A tryptophan in a loop is the most distinctive residue of this site on the target, a bacterial IrrE N-terminal-like domain-containing protein. The site also includes strands bearing hydrophobic side chains, a loop of prolines and arginines, and helices with charges of both signs. The binder is a nanobody.

Target sequence: MKQPPPIFDADFGVVDMYSNMWDATFARPPSRRGSIFIRIDLEQDERRFALAREMLSALITSKHGRALGLPDLLLPNLRESAEYFARHLLIPEALLDAYRVNGGKKRGFADRFQIPPQIAAVRWAD

Starting nanobody: QVQLQESGGGLVQAGGSLRLSCAVSGSGVFIYYMDWYRQAPGKQRELVASLLVDGDTDYADSVKGRFTITRDNAKNTVYLQMNSLKPEDTAVYYCHAVAVRGEYSVEQYDYWGQGTQVTVSS

The two are predicted to dock like this:
């Protein structure tokens, strides 16, 4: 049983996608809420990142996001913006700072936050 | 490039059944939504049935209980089973799909078939 997060006016569904062309994508079907389509066979860390990055598309195309002008601001560089959004959503600066202060090492970082190693490396350098 | 090709239309007596097929060809897209529209002479095109890739369906009130939309992922084909047909179901039926072409995009693309005639005689 799956329900969307209970948070907010940017309601969206999460739908299993059997295609393996991409990890995830987002769309707003006619007369239906927006949905994140996420590949069924992703590992947990990959799934967390893919879901988080597609949430940006849901936010920028929501009623509120459009009213704030987010499409004009973010669509020109959507991949970069979505990945940046996802890295910071999954590892907020305060949590990264706490990890480092408590003796956390770069080597263990990806496992600690359950994100793909490539994404962890980018976040560490942010 | 994506192409939709309808088949299965024809002439049938009132009370009869037909099954329409919509074969999808092409690559490089993810089709997440398909539906059937119909257009009778002198009328506006109307939505008949829709199918989201997760299996969720919806139907126009005028066809509920009589029409069923399904998908065969192995054949990349969508069907419209039409039972208990009435003369007022006479129309050209169009297959329609909505797709995305990649990650990191909010753009959607519509594809239409050329239509198949269904004629229901009284």
């Amino acid at each position: 049983m799956k329900q969307p997060p209970p948070i907010f006016d940017a309601d969206f569904g999460v739908v299993d996608m059997y295609s393996n062309m991409w990890d995830a994508t987002f769309a707003r079907p006619p007369s239906r809420r927006g949905s994140i389509f996420i590949r069924i066979d992703l590992e947990q860390d990959e799934r967390r990142f893919a879901l988080a990055r597609e949430m940006l598309s849901a936010l920028i195309t929501s009623k509120h996001g459009r009213a704030l002008g987010l499409p004009d601001l973010l669509l020109p560089n959507l991949r970069e913006s979505a990945e940046y959004f996802a890295r910071h959503l999954l590892i907020p600066e305060a949590l990264l700072d706490a990890y480092r202060v408590n003796g956390g090492k770069k080597r263990g970082f990806a496992d600690r936050f359950q994100i793909p190693p490539q994404i962890a490396a980018v976040r560490w350098a942010d | 490039q994506v192409q939709l090709q309808e088949s299965g239309g024809g002439l049938v007596q009132a009370g009869g059944s037909l099954r329409l097929s919509c074969a999808v060809s092409g690559s490089g897209v993810f089709i997440y939504y398909m539906d059937w529209y119909r257009q009778a002479p002198g009328k506006q095109r109307e939505l008949v049935a829709s199918l989201l890739v997760d299996g969720d369906t919806d139907y126009a009130d005028s066809v509920k209980g009589r029409f069923t939309i399904t998908r065969d992922n192995a054949k990349n084909t969508v069907y419209l089973q039409m039972n208990s047909l009435k003369p007022e179901d006479t129309a050209v039926y169009y297959c329609h799909a909505v797709a995305v072409r990649g990650e990191y995009s909010v753009e959607q693309y519509d594809y239409w078939g050329q239509g198949t005639q269904v004629t229901v005689s009284s």

The structures and binding effects described here may be plausible, but all are computed and none is measured. At the start, the binder's CDR1 lies against target W22, F37 and their neighbors, CDR2 meets target V15, P29, R32 and F37, and CDR3 runs past target T25 to the helical residues R53 and E83. Each variant makes an edit to the reference, meaning the best design so far.

Problem: What does Y33W, a larger ring in CDR1, do?

Solution: Predicted binding stays about the same. Tyrosine touches target P30, and tryptophan adds P29 and R32, but binder S50 loses its hydrogen bond to target R32. Gain and loss may cancel, and the reference stands.

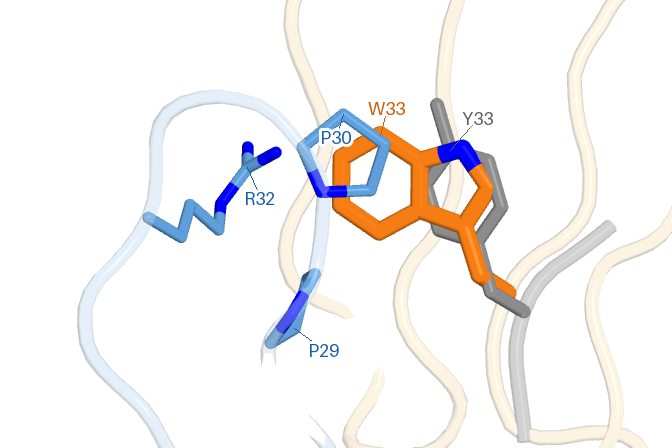
Y33W is shown with the old side chain in gray, the new one in orange, and target P29, P30 and R32 in blue. Here and below, any dashes link polar atoms that lie close in one sampled model; only those that persist from model to model count as bonds in the text.

Problem: How does S105I in CDR3 fare?

Solution: It comes out far behind in the prediction. Serine only grazes target F26 and L78, as does isoleucine, which also brushes S57. Binder Y33 gains target P29, while binder E103 stops resting against target R53. These small changes hardly explain the loss, though a branched side chain may suit the loop's shape poorly.

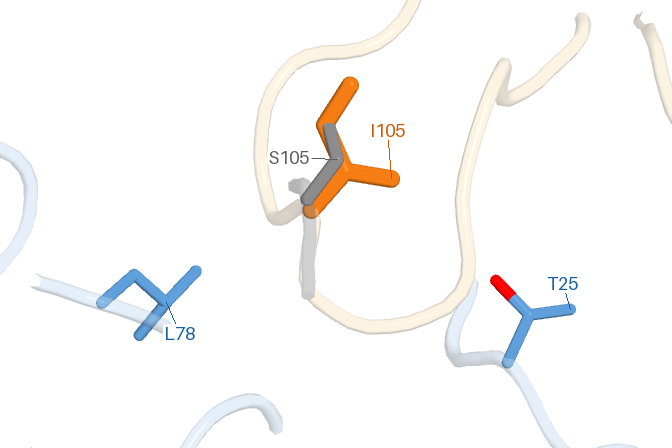
S105I is shown with target T25 and L78.

Problem: What follows when Y32F removes a hydroxyl from CDR1?

Solution: The variant is predicted to bind better and becomes the reference. The ring keeps target A27, P29 and F37 and adds R28, suggesting that this largely nonpolar patch prefers a plain phenyl group. Binder Y33, L52 and Q108 also gain packing, while F30 and E103 give some up.

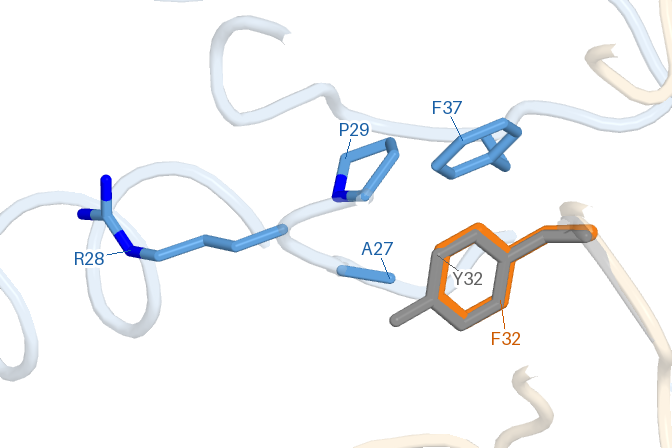
Y32F is shown with target A27, R28, P29 and F37.

Problem: Does G102S in CDR3 make a difference?

Solution: The prediction is about level, so glycine stays. Either residue forms a hydrogen bond to target T25 through its backbone, which needs no side chain. Next door, binder E103 trades its bond to the backbone of target D23 for a salt bridge with target R79.

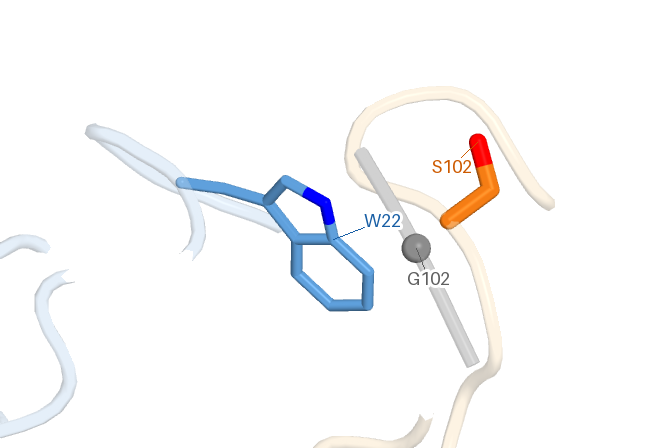
G102S is shown with target W22.

Problem: What comes of lengthening a CDR2 acid with D58E?

Solution: Predicted binding is essentially unchanged, and the edit is left out. Aspartate scarcely reaches target R32, whereas glutamate lies against it and forms a salt bridge. Binder D56 already pairs with that arginine, so another acid may add little.

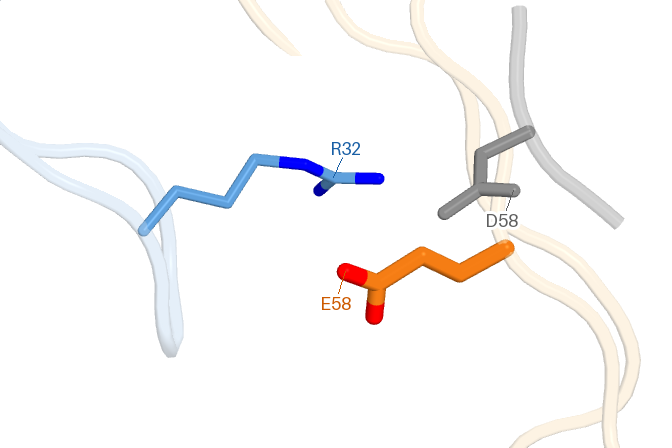
D58E is shown with target R32.

Problem: What happens when F30L takes a ring out of CDR1?

Solution: The variant roughly ties in the prediction, and F30 remains. Phenylalanine sits against target M17, W22 and F37, while leucine merely skims Y18. Binder F32 leaves target A27, R28 and P29 for M17, W22 and T25, perhaps compensating by covering the vacated surface.

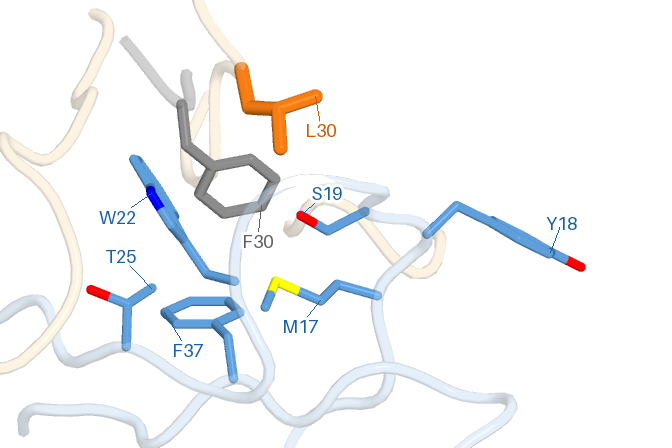
F30L is shown with target M17, Y18, W22 and F37.

Problem: How does R101W in CDR3 compare with the reference?

Solution: It is predicted to bind worse. Neither side chain has more than a glancing contact with target W22, so the new ring finds little to stack on. Binder V98 loses target P30 and binder E103 gains a hydrogen bond to the backbone of target A24, leaving the cause unclear.

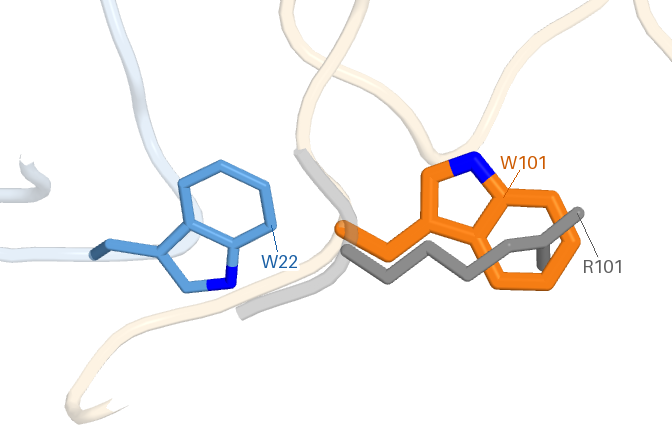
R101W is shown with target W22.

Problem: What is the effect of Y104D, an acid in place of a CDR3 ring?

Solution: The edit is predicted to impair binding. Tyrosine nestles among target R53, R79, A82 and E83, with hydrogen bonds to R53 and E83. Aspartate gives these up and puts a negative charge near target E54, which probably repels it.

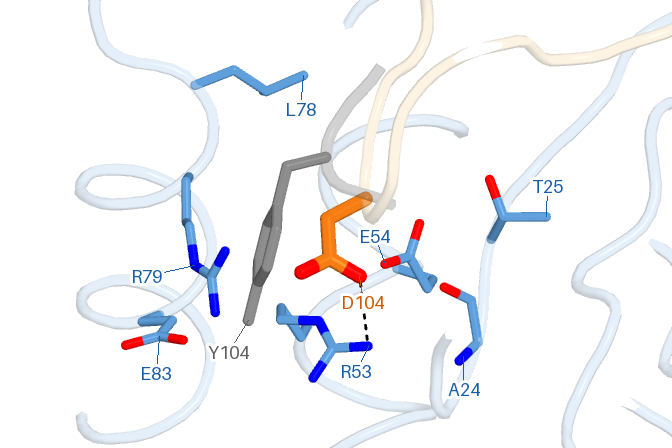
Y104D is shown with target R53, E54, R79 and E83.

Problem: What if E103R reverses a charge in CDR3?

Solution: It comes out about even in the prediction and is not adopted. Glutamate forms a salt bridge with target R53 but lies near the like-charged D23. Arginine does the opposite, and both rest on target W22. Either charge thus seems to meet attraction and repulsion together.

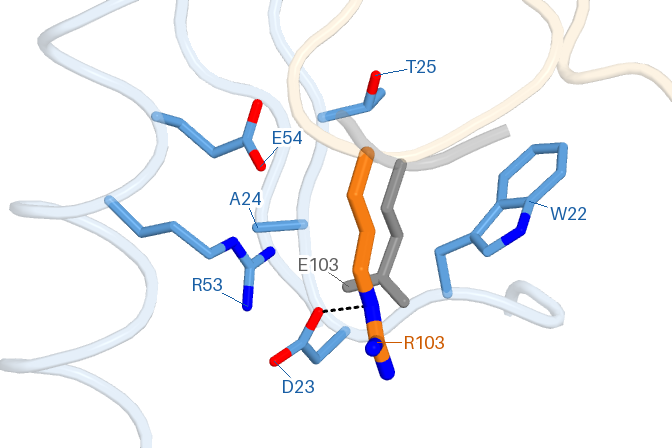
E103R is shown with target W22, D23 and R53.

Problem: How does shrinking a CDR1 side chain with Y33V turn out?

Solution: Predicted binding hardly moves, and Y33 stays. In the current reference, tyrosine touches target P29, P30 and R32, whereas valine only brushes P29. Since tryptophan also ties here, these contacts appear to contribute little.

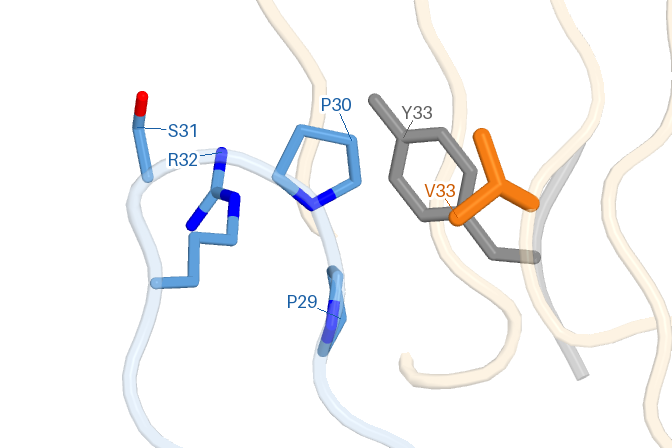
Y33V is shown with target P29, P30 and R32.

Problem: What does Y104Q, a neutral amide in CDR3, bring?

Solution: This variant comes out behind in the prediction. Glutamine lies against target R53, L78, R79 and A82 and bonds to E54, but lacks tyrosine's hydrogen bonds to R53 and E83. Filling the same space apparently cannot replace the ring and its hydroxyl.

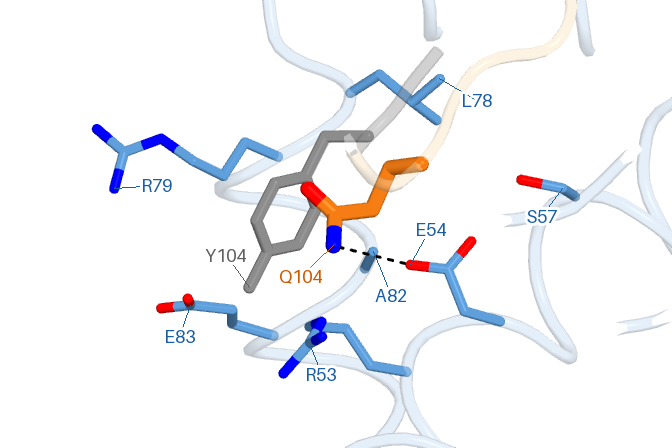
Y104Q is shown with target R53, E54, R79 and E83.

Problem: And what of Y104R, a positive charge at that position?

Solution: It is predicted to bind worse, so tyrosine stays. Despite the acidic target residues E54 and E83, arginine finds no lasting partner, and the nanobody shifts on the target. This suggests that the tyrosine's contacts help anchor CDR3.

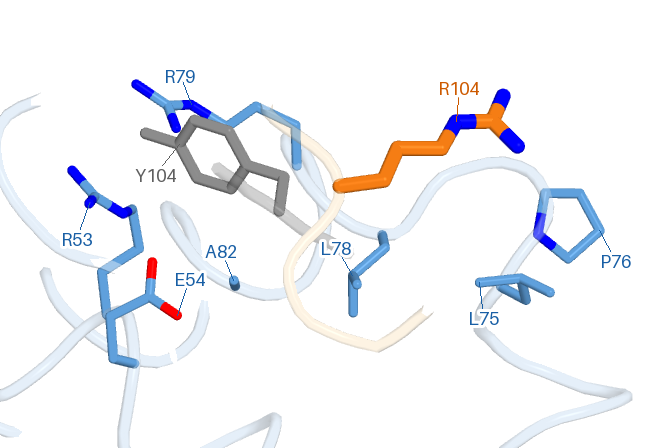
Y104R is shown with target R53, E54, L78 and R79.

Problem: Does the extra carbon of V53I in CDR2 matter?

Solution: The prediction is much the same, and valine is retained. Both side chains lean on target F37, and the larger reaches nothing new.

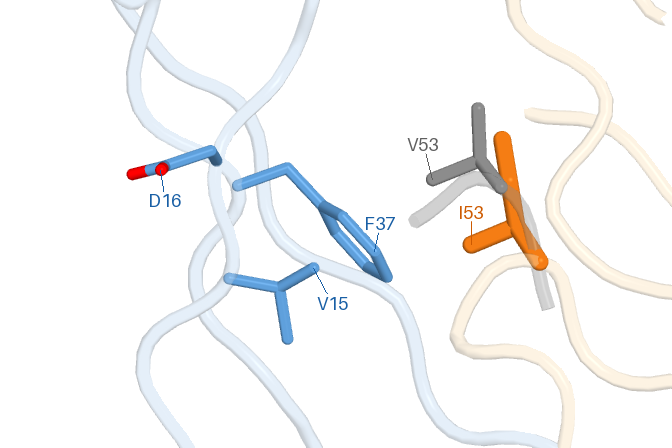
V53I is shown with target V15, D16 and F37.

Problem: How does the design respond to V100Y in CDR3?

Solution: It is predicted to bind far worse. Valine fits against target W22 and T25, but with tyrosine the nanobody cannot be placed reliably. A rigid ring may be too bulky here, although there are no dependable contacts to confirm it.

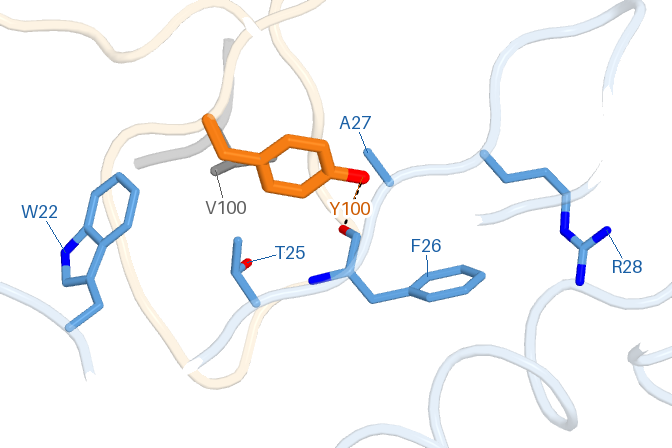
V100Y is shown with target W22, T25, F26 and A27.

Problem: How does it respond to V100K at the same spot?

Solution: The edit is predicted to improve binding and joins Y32F in the reference. Lysine keeps valine's packing against target W22 and T25 and adds hydrogen bonds to T25 and the backbone of F26. Its slim, flexible chain plausibly supplies nonpolar contact while delivering an amine to the strand. CDR1 also rearranges, with binder F30 leaving target M17 and F37.

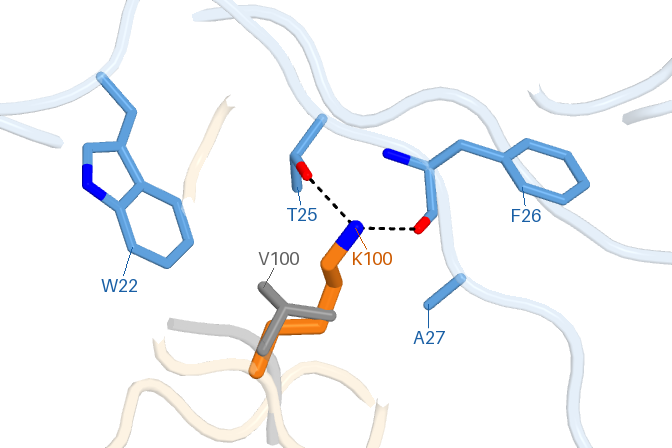
V100K is shown with target W22, T25, F26 and A27.

Problem: What does D110E, a longer acid in CDR3, change?

Solution: Predicted binding holds steady, and the reference keeps aspartate. Either acid rests on target P30, which offers no charge to pair with.

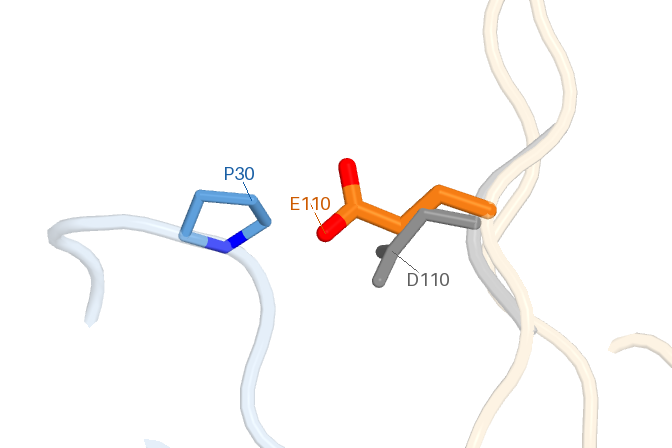
D110E is shown with target P30.

Problem: What results when L52F puts a ring into CDR2?

Solution: The variant comes out ahead in the prediction and is the new reference. Leucine at this stage touches only target V15, while phenylalanine spans V15, P29, R32 and F37. The nanobody shifts, and binder F30 regains target M17 and F37. The broad ring may help by linking the strand surface to the proline loop.

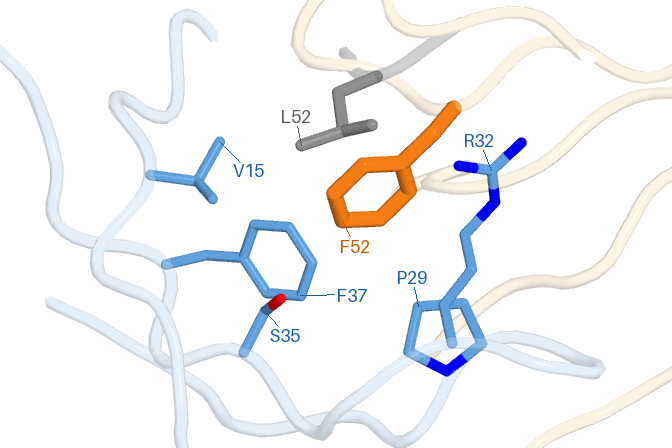
L52F is shown with target V15, P29, R32 and F37.

Problem: How does F30L in CDR1 fare with K100 and F52 present?

Solution: It now comes out far behind in the prediction and is dropped. Of target M17, W22 and F37, leucine holds only W22. Binder F32 again moves toward target W22 and T25, but binder F32 and F52 both lose target P29, and binder Y33 loses target P30. The rearrangement may cost more in this setting, so an edit that is neutral in one design need not be in another.

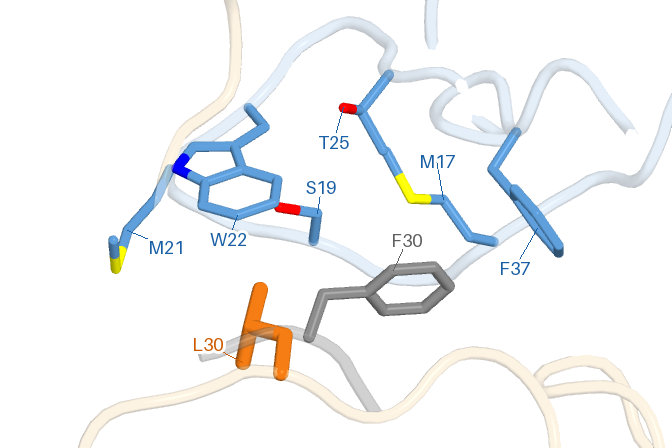
F30L is shown with target M17, W22, T25 and F37.

The best design is Y32F+L52F+V100K. It is predicted to bind far better than the start, and its interface is modelled with confidence.

Final nanobody: QVQLQESGGGLVQAGGSLRLSCAVSGSGVFIFYMDWYRQAPGKQRELVASLFVDGDTDYADSVKGRFTITRDNAKNTVYLQMNSLKPEDTAVYYCHAVAKRGEYSVEQYDYWGQGTQVTVSS

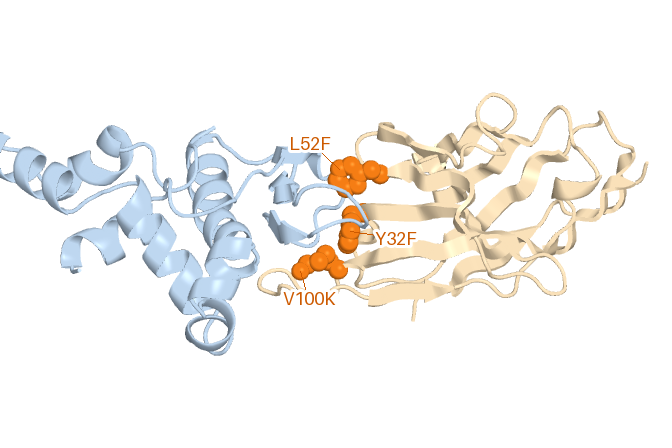
The whole final complex is shown with the target in pale blue, the binder in pale orange and the side chains of Y32F+L52F+V100K as orange spheres.

For this target, the predictions favor phenylalanines at binder positions 30, 32 and 52, gathered around target F37 and extending to M17, W22 and P29. In CDR3 they favor lysine at 100, a slender hydrogen-bond donor for the backbone of target F26, and tyrosine at 104, bonded to target R53 and E83. Binder positions 33, 53, 58, 102, 103 and 110 tolerate the edits tried without clear gain. The predictions argue against tyrosine at 100, tryptophan at 101, isoleucine at 105, an acid, amide or arginine at 104, and leucine at 30 once K100 and F52 are in place.